# Changing a minibinder against dimethyladenosine transferase

The target was a bacterial dimethyladenosine transferase, possibly a single domain of it: MSHHQVSRSIVIEAPAEQIFDVLASPRRHPLFDGSGSVRGVVAGPERLSLGATFGMEMRMGLPYRMTNRVVEFEDGRLITWRHMGAHRWRWELEPRSDGTTLVTETFDYSYSGTLLYQLVGAPARNARAIEQTLPRLKRLVEEGTADPEG

The starting binder was: REEIKRALLEFLEQIVEDRDSIDEEEAVERLDEFLIELGIDNEEDRAPFLFEFKEMGPKAFLEYLKEAFKEQ

This is the structural model for those sequences.
Amino acid sequence: MSHHQVSRSIVIEAPAEQIFDVLASPRRHPLFDGSGSVRGVVAGPERLSLGATFGMEMRMGLPYRMTNRVVEFEDGRLITWRHMGAHRWRWELEPRSDGTTLVTETFDYSYSGTLLYQLVGAPARNARAIEQTLPRLKRLVEEGTADPEG
Amino acid sequence: REEIKRALLEFLEQIVEDRDSIDEEEAVERLDEFLIELGIDNEEDRAPFLFEFKEMGPKAFLEYLKEAFKEQ
């Protein structure tokens, strides 16, 4: 079994650097979020870096805020953020020889609070969210690439 | 498992009902004690839920859990 992780992958027809710039821009996260819960950015830098914090306005029933901190960062390849010692969201980019990129999003709840995340059904809910997020990210990036200005 | 979900929702409903007469620190302490009573003895295991509760507020946290449990 996936030791308290849920992952999905998609191939995006774009260079890894272009995709990573979207992932590293919190203000663009609502444009590709598949959970339906991400409403906008309330705080944080225009571009993420290691140790950066950013706040998201969320909704599930009622609105609420969520604070994240970047804990892994390799420009163009890897970015992971977490909620204060809880679960982590990991993005991994693997460039391919044909110029496309394999993109993997992981919800990792193996660190602490595993029982409580299981109790609230987060693994199944987030698996569905990832399955919606990846195609939206692909469309966002590829449509932006297909009509470049300048 | 259903009993735990019900107990958690009932606990949070009481916190929401009392929120105007207790401050944030007291509400967090009550949730922490409740999680210990559920058998979660490790502070690091409880901290993520306490943080989420504190950031969301009691009312939003309760509604979040209601939605999460409804989808199961």
């Amino acid at each position: 079994m996936s030791h308290h992780q849920v992952s999905r992958s998609i191939v995006i027809e774009a260079p890894a650097e272009q995709i990573f710039d979207v992932l590293a821009s919190p203000r663009r996260h609502p444009l590709f979020d598949g959970s339906g819960s991400v409403r906008g950015v309330v705080a944080g830098p225009e571009r993420l870096s290691l140790g950066a914090t950013f706040g998201m306005e969320m909704r599930m029933g009622l609105p609420y805020r969520m604070t994240n901190r970047v804990v892994e960062f390799e420009d163009g390849r890897l970015i992971t953020w977490r909620h204060m010692g809880a679960h982590r969201w990991r993005w991994e980019l693997e460039p391919r020889s044909d110029g496309t990129t394999l993109v993997t999003e992981t919800f990792d709840y193996s660190y602490s609070g595993t029982l409580l995340y299981q109790l609230v059904g987060a693994p199944a809910r987030n698996a569905r969210a990832i399955e919606q997020t990846l195609p939206r990210l692909k469309r966002l990036v590829e449509e932006g690439t297909a009509d470049p200005e300048g | 498992r259903e009993e735990i979900k019900r107990a958690l929702l009932e606990f949070l409903e009481q916190i929401v009902e009392d929120r105007d007469s207790i401050d944030e620190e007291e509400a967090v302490e009550r949730l922490d004690e409740f999680l210990i009573e559920l058998g979660i003895d490790n502070e690091e295991d409880r901290a993520p839920f306490l943080f989420e509760f504190k950031e969301m507020g009691p009312k939003a946290f309760l509604e979040y859990l209601k939605e999460a449990f409804k989808e199961q």

Every structure and binding effect described here was predicted by computation, not measured.

## The loop at 40 and its neighbouring helices

Binding to the target, given I40Y, was predicted to stay level. In this binder loop, Ile40 had rested against the target's Leu116, and tyrosine reached Leu115 as well. Elsewhere, binder Lys59 lost contact with target Leu62. The larger side chain brought no net gain, so the starting design remained the running best.

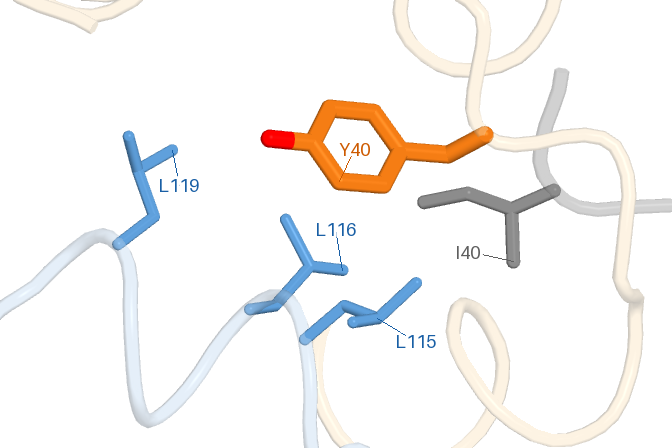
I40Y beside target Leu115, Leu116 and Leu119, with the old side chain gray, the new one orange and target residues blue. These views use one predicted model apiece and draw its polar contacts as dashes; a bond that most other predictions lack is treated as absent in the text.

Once I40A and F51H were made, the binder was expected to grip more loosely than the running best. Ile40 had covered target Leu116, and Phe51, in binder helix 3, had covered target Met84. Both changes reduced hydrophobic surface, but this candidate could not be placed reliably on the target, and neither change could be singled out.

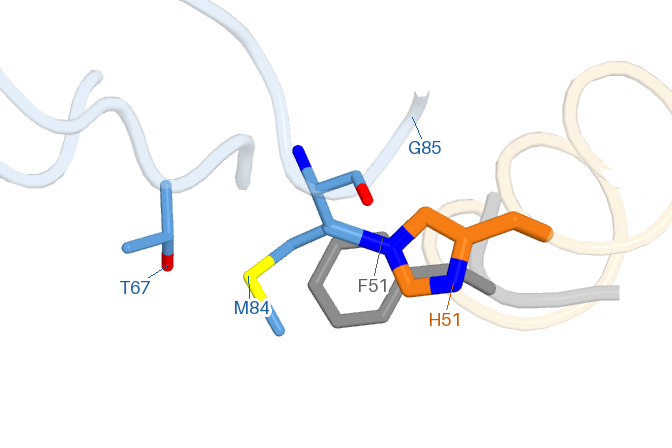
F51H with target Thr67, Met84 and Gly85.

The P48V and E63S candidate's affinity was estimated to be higher, and it became the running best. In helix 3, valine kept proline's contacts with target Ala86 and Ser112 and exchanged Gly85 for Gly113. In helix 4, serine still lay against target Leu62, as glutamate had, and added a hydrogen bond to its backbone. Binder Glu52 also gained a hydrogen bond to target His83, though some packing was lost elsewhere. Removing a helical proline or adding the backbone bond could each have helped.

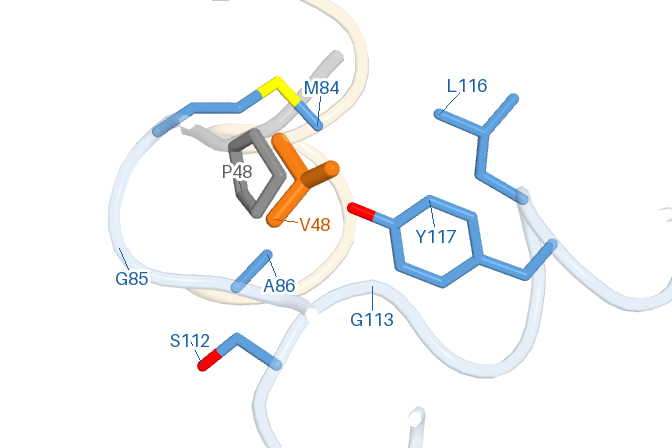
P48V among target Gly85, Ala86, Ser112 and Gly113.

As a variant of this new running best, I40Y was modelled as an equally effective binder and was not kept. Ile40 now sat against target Leu115, whereas tyrosine leaned on Leu116. Trading one leucine for its neighbour apparently made little difference.

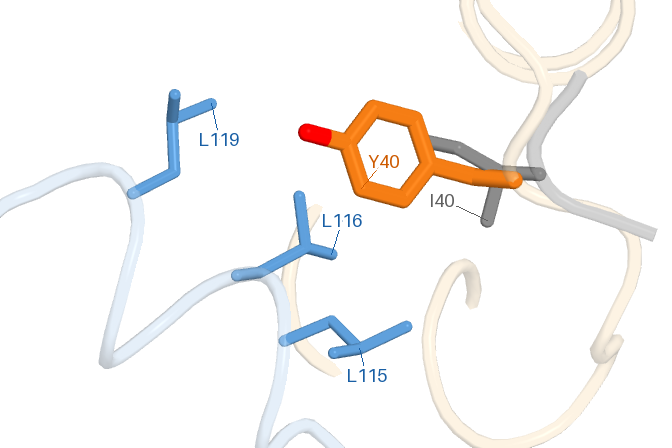
I40Y near target Leu115 and Leu116.

## Helix 4 and the surfaces around target Met60 and Val120

With A60P and Y64V, both in helix 4, predicted binding dropped. Proline settled against the target's Tyr64, which alanine had only grazed. Valine kept the binder tyrosine's packing on target Met60 and Tyr64 but could not make its hydrogen bond to target Arg125. That missing bond, strain from a proline in the helix, or both may have been responsible.

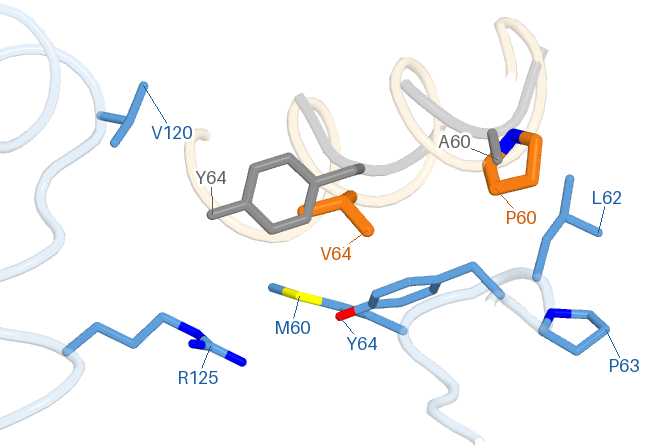
Y64V and A60P with target Met60, Tyr64 and Arg125.

Once F69T was made, the computed grip was far looser than that of the running best. Phe69, in helix 4, had lain across target Leu119 and Val120, and with threonine there was no trustworthy bound arrangement. A small, polar side chain was probably a poor cover for these greasy residues.

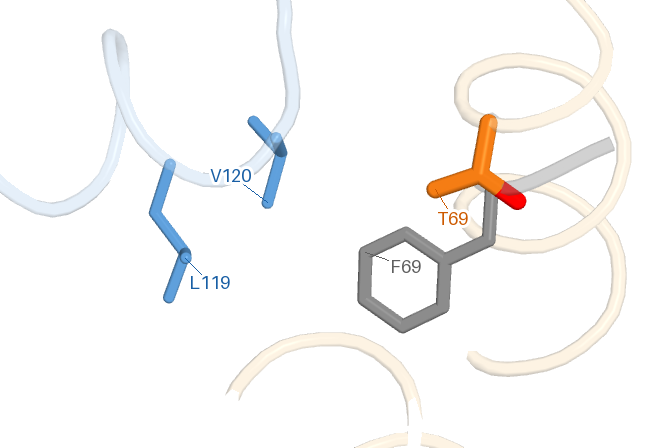
F69T beside target Leu119 and Val120.

## Helix 3 and the region around target His83

The E44A and F51A candidate's affinity was estimated to be higher, so both changes were carried forward. Ala44 only brushed target Ser112, to which glutamate had been hydrogen-bonded. Ala51 still touched target Met84, and binder Glu55 now packed there too. Neither the old bond nor the ring was evidently essential. Alanine favors helices, which may have helped, but the contacts did not clearly explain the gain.

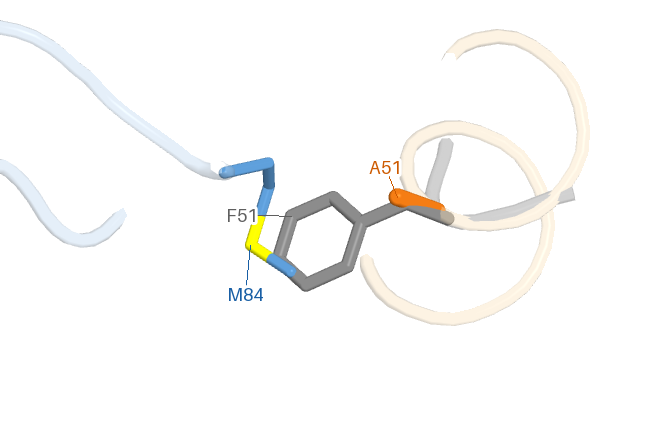
F51A next to target Met84.

The candidate combining V48I and E67N was predicted to be a weaker binder than the running best. Isoleucine kept valine's contacts with target Ala86, Ser112 and Gly113 but lost Tyr117, despite being larger. In helix 4, the shorter asparagine held on to target Met60 but no longer reached Gly61. Either loss could have mattered.

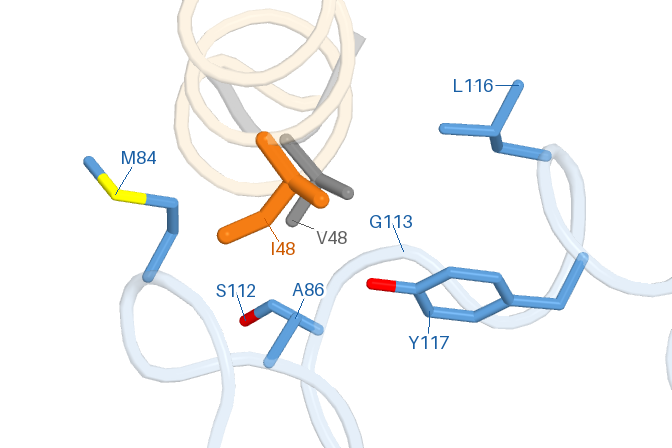
V48I among target Ala86, Ser112, Gly113 and Tyr117.

Given E52F, modelled binding rose sharply, and this candidate became the running best. Glu52, in helix 3, had hydrogen-bonded to target His83 and Tyr117. Phenylalanine gave up those bonds and packed against His83, Leu116 and Tyr117 together. The site probably suited a ring better than a charge, which is costly to pull out of water.

Binder Asp45 also shifted its hydrogen bonding from the backbone of target Gly113 to that of Thr114 and Leu115. These residues begin a target helix, where exposed backbone NH groups make good partners for a carboxylate.

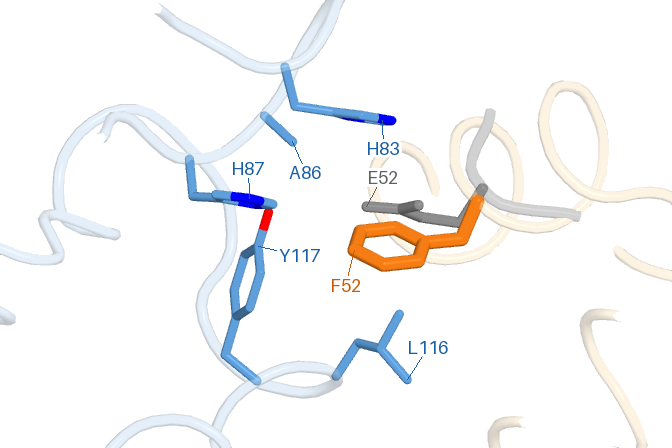
E52F with target His83, Leu116 and Tyr117.

## The face against the target's Thr114 to Val120 helix

With F69Y in place, the binder was expected to hold the target far more loosely than the running best did. Tyrosine kept phenylalanine's contact with target Val120 but lost Leu119, and binder Asp45 slipped from target Thr114 and Leu115 back to Gly113. Taken with the threonine result, this suggested that the position needed a fully nonpolar side chain, with even a hydroxyl on the ring unwelcome.

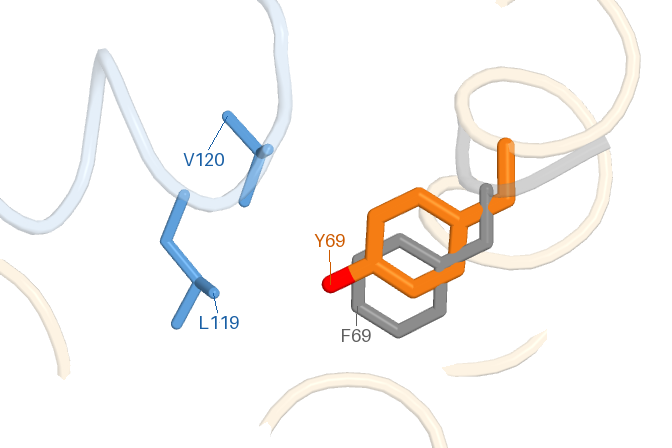
F69Y beside target Leu119 and Val120.

The R1H and F52S candidate's affinity was estimated to be much lower. Arg1, at the binder's N-terminus, had rested on target Leu119, and Phe52 had filled the site between target His83, Leu116 and Tyr117. Neither replacement made a lasting contact. Given the earlier gain from phenylalanine, emptying that site was the likelier cause, though R1H may have contributed.

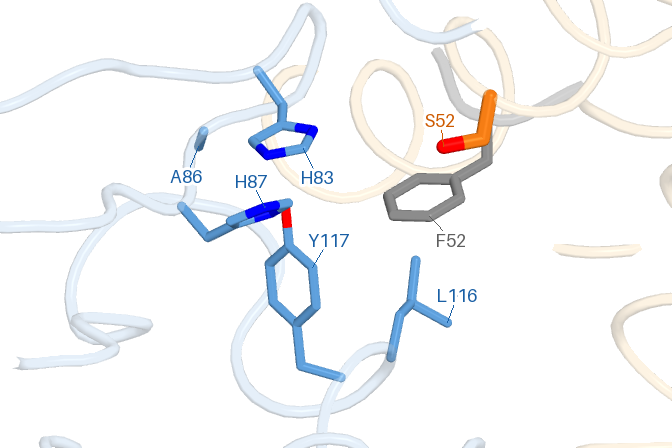
F52S with target His83, Leu116 and Tyr117.

Together, F49Y and A68V made a weaker predicted binder than the running best. Phe49, in helix 3, had spanned target Leu115, Leu116 and Leu119, whereas tyrosine touched only Leu116. In helix 4, valine kept alanine's contact with target Val120 and added Met60. A hydroxyl among the leucines or extra bulk at 68 may have shifted the fit, since binder Asp45 again fell back to target Gly113.

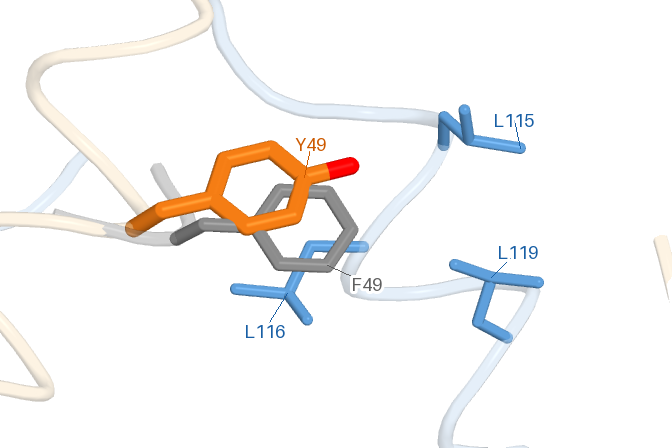
F49Y against target Leu115, Leu116 and Leu119.

Computed binding fell steeply with K5G and F49E. Lys5, in helix 1, had lain along target Leu119, and glycine offered no side chain to replace it. Glutamate at 49 retained only Leu116 of the target leucines that phenylalanine had covered. A charge on that oily surface was a plausible liability, as was a flexible glycine within a helix.

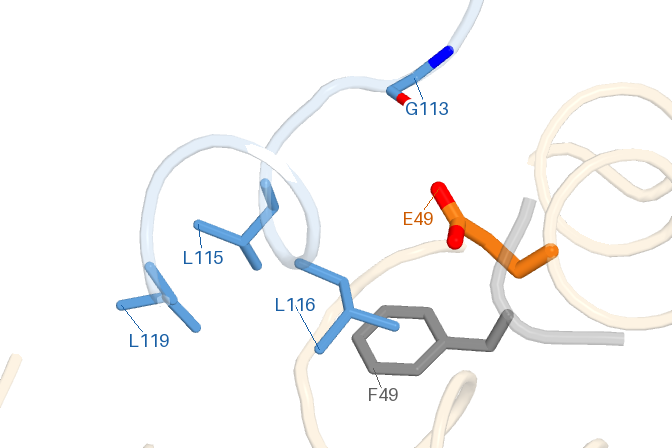
F49E against target Leu115, Leu116 and Leu119.

## The contacts near target Leu62 and along the central helices

Once S63V was made, the binder was expected to grip about as tightly as the running best, which stayed unchanged. Valine lacked serine's hydrogen bond to the backbone of target Leu62 but packed on both Gly61 and Leu62, and binder Lys59 regained its contact with Leu62. The added packing seemed to offset the missing bond.

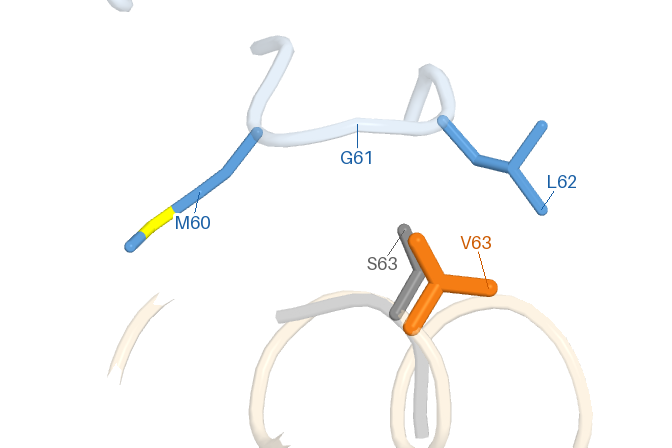
S63V beside target Gly61 and Leu62.

The A68Q candidate's affinity was estimated to be far lower than that of the running best. Alanine had sat directly against target Val120, while glutamine only skimmed Val120 and Arg125. Binder Ile40 also left target Leu115, and binder Asp45 moved to target Gly113. There was probably too little room for a long polar side chain, a reading that also fitted the candidate carrying valine here.

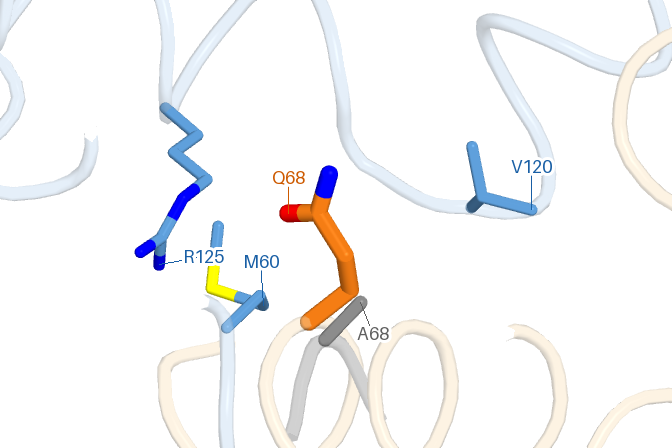
A68Q near target Val120 and Arg125.

The candidate with F52E and K59L was modelled as a much weaker binder. Glutamate recovered its hydrogen bonds to target His83 and Tyr117 but lost the ring's packing on them and on Leu116. Position 59, in helix 4, hardly met target Leu62 as either lysine or leucine. Undoing E52F therefore probably accounted for most of the decline.

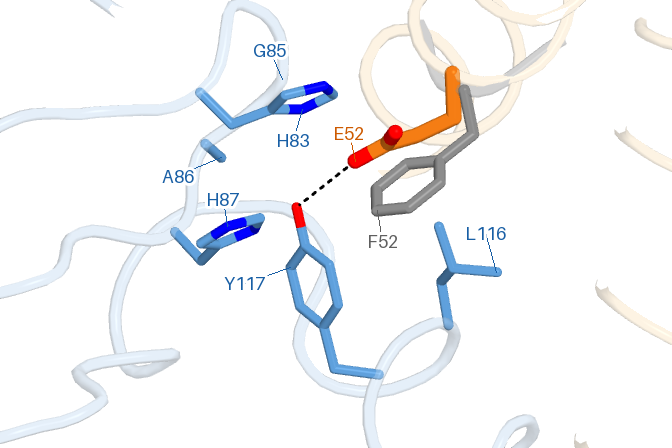
F52E with target His83, Leu116 and Tyr117.

Given D45E and L65V, predicted binding dropped a long way. Glutamate kept aspartate's bonds to the backbone of target Thr114 and Leu115 and added Gly113. In helix 4, valine lost leucine's light touch on target Leu116 and Val120, and binder Val48 came away from target Leu116 and Tyr117. The longer acid may have displaced helix 3, or valine may have disturbed the binder's own packing. Either way, the backbone bonds alone were not enough.

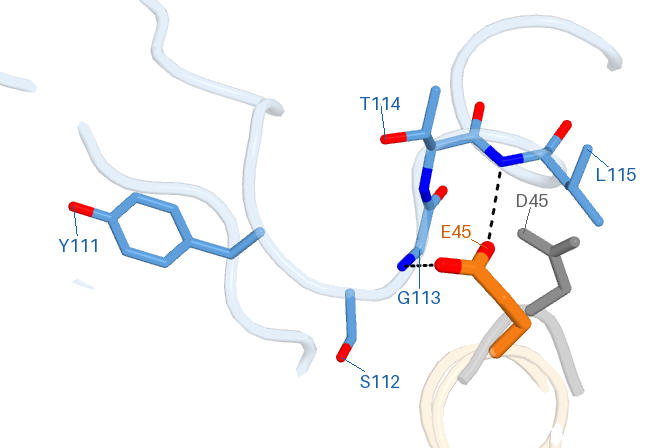
D45E with target Gly113, Thr114 and Leu115.

With R1M and S63D, the expected grip was far looser than that of the running best. Methionine rested on target Leu119 as arginine had. Aspartate still touched target Leu62 but lost serine's backbone bond, and binder Asp45 retreated to target Gly113. Valine had done without the serine bond at no net cost, so an ill-placed negative charge was a likelier suspect, although R1M could not be excluded.

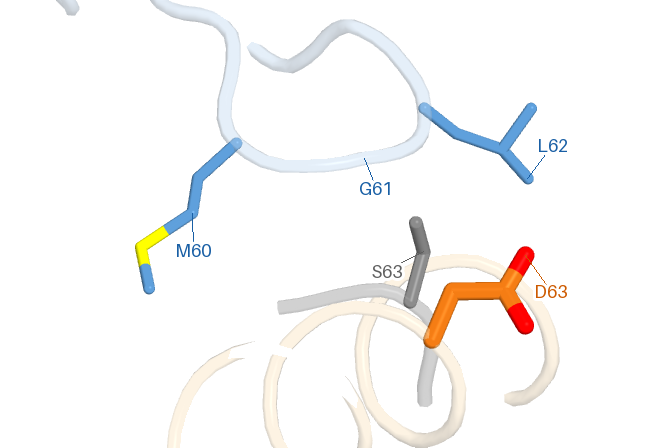
S63D beside target Gly61 and Leu62.

The I4L and F52Q candidate's affinity was estimated to be much lower. In helix 1, leucine packed against target Leu119, which isoleucine had only grazed. Glutamine lost the ring's contacts with target His83 and Tyr117 and scarcely reached Leu116. Since it is uncharged, the result suggested that avoiding a charge at 52 was insufficient without the ring's packing, though I4L's share remained unknown.

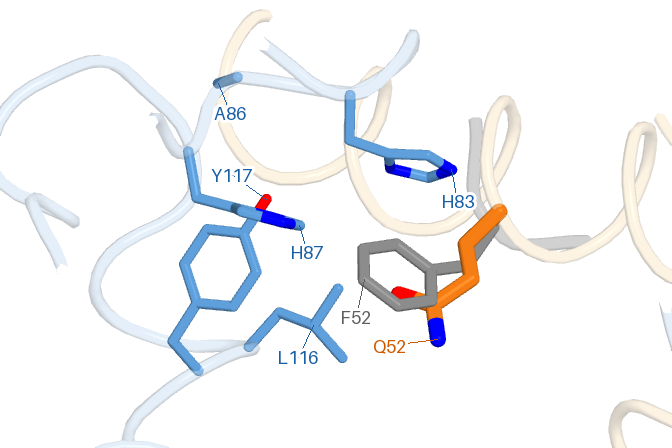
F52Q with target His83, Leu116 and Tyr117.

## The whole interface

The overall best carried E44A, P48V, F51A, E52F and E63S. It had a confidently modelled interface and was predicted to bind far better than the starting design.

Its sequence was: REEIKRALLEFLEQIVEDRDSIDEEEAVERLDEFLIELGIDNEADRAVFLAFFKEMGPKAFLSYLKEAFKEQ

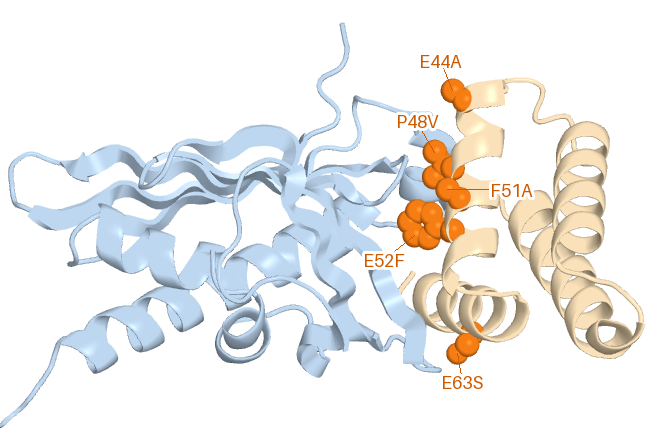
The final complex, with the target pale blue, the binder pale orange and the side chains that differ from the start as orange spheres.

The predictions favored, above all, nonpolar cover for the target's helix from Thr114 to Val120. Binder Phe52 fitted between target His83, Leu116 and Tyr117, Phe69 covered target Leu119 and Val120, and the small Ala68 sat close against Val120. Single changes supported each of these choices. Paired changes pointed, less firmly, to Phe49 on the target's leucines and Val48 beside its Gly113 and Tyr117.

Around that core, the favored polar contacts were binder Asp45 to the start of the target helix and binder Tyr64 to target Arg125, though neither was tested alone. Binder Glu55 also hydrogen-bonded to target Thr67 and His83, but was never varied. There was more freedom at binder position 63, which took serine or valine, and at 40, which took isoleucine or tyrosine in the earlier designs. Alanine sufficed at 44 and 51.

The predictions argued against polar or charged side chains at binder positions 49, 52 and 69, including tyrosine at 49 and 69, and against bulk at 68. More tentatively, they disfavored an acid at 63, a longer acid at 45, and new prolines or glycines within the helices.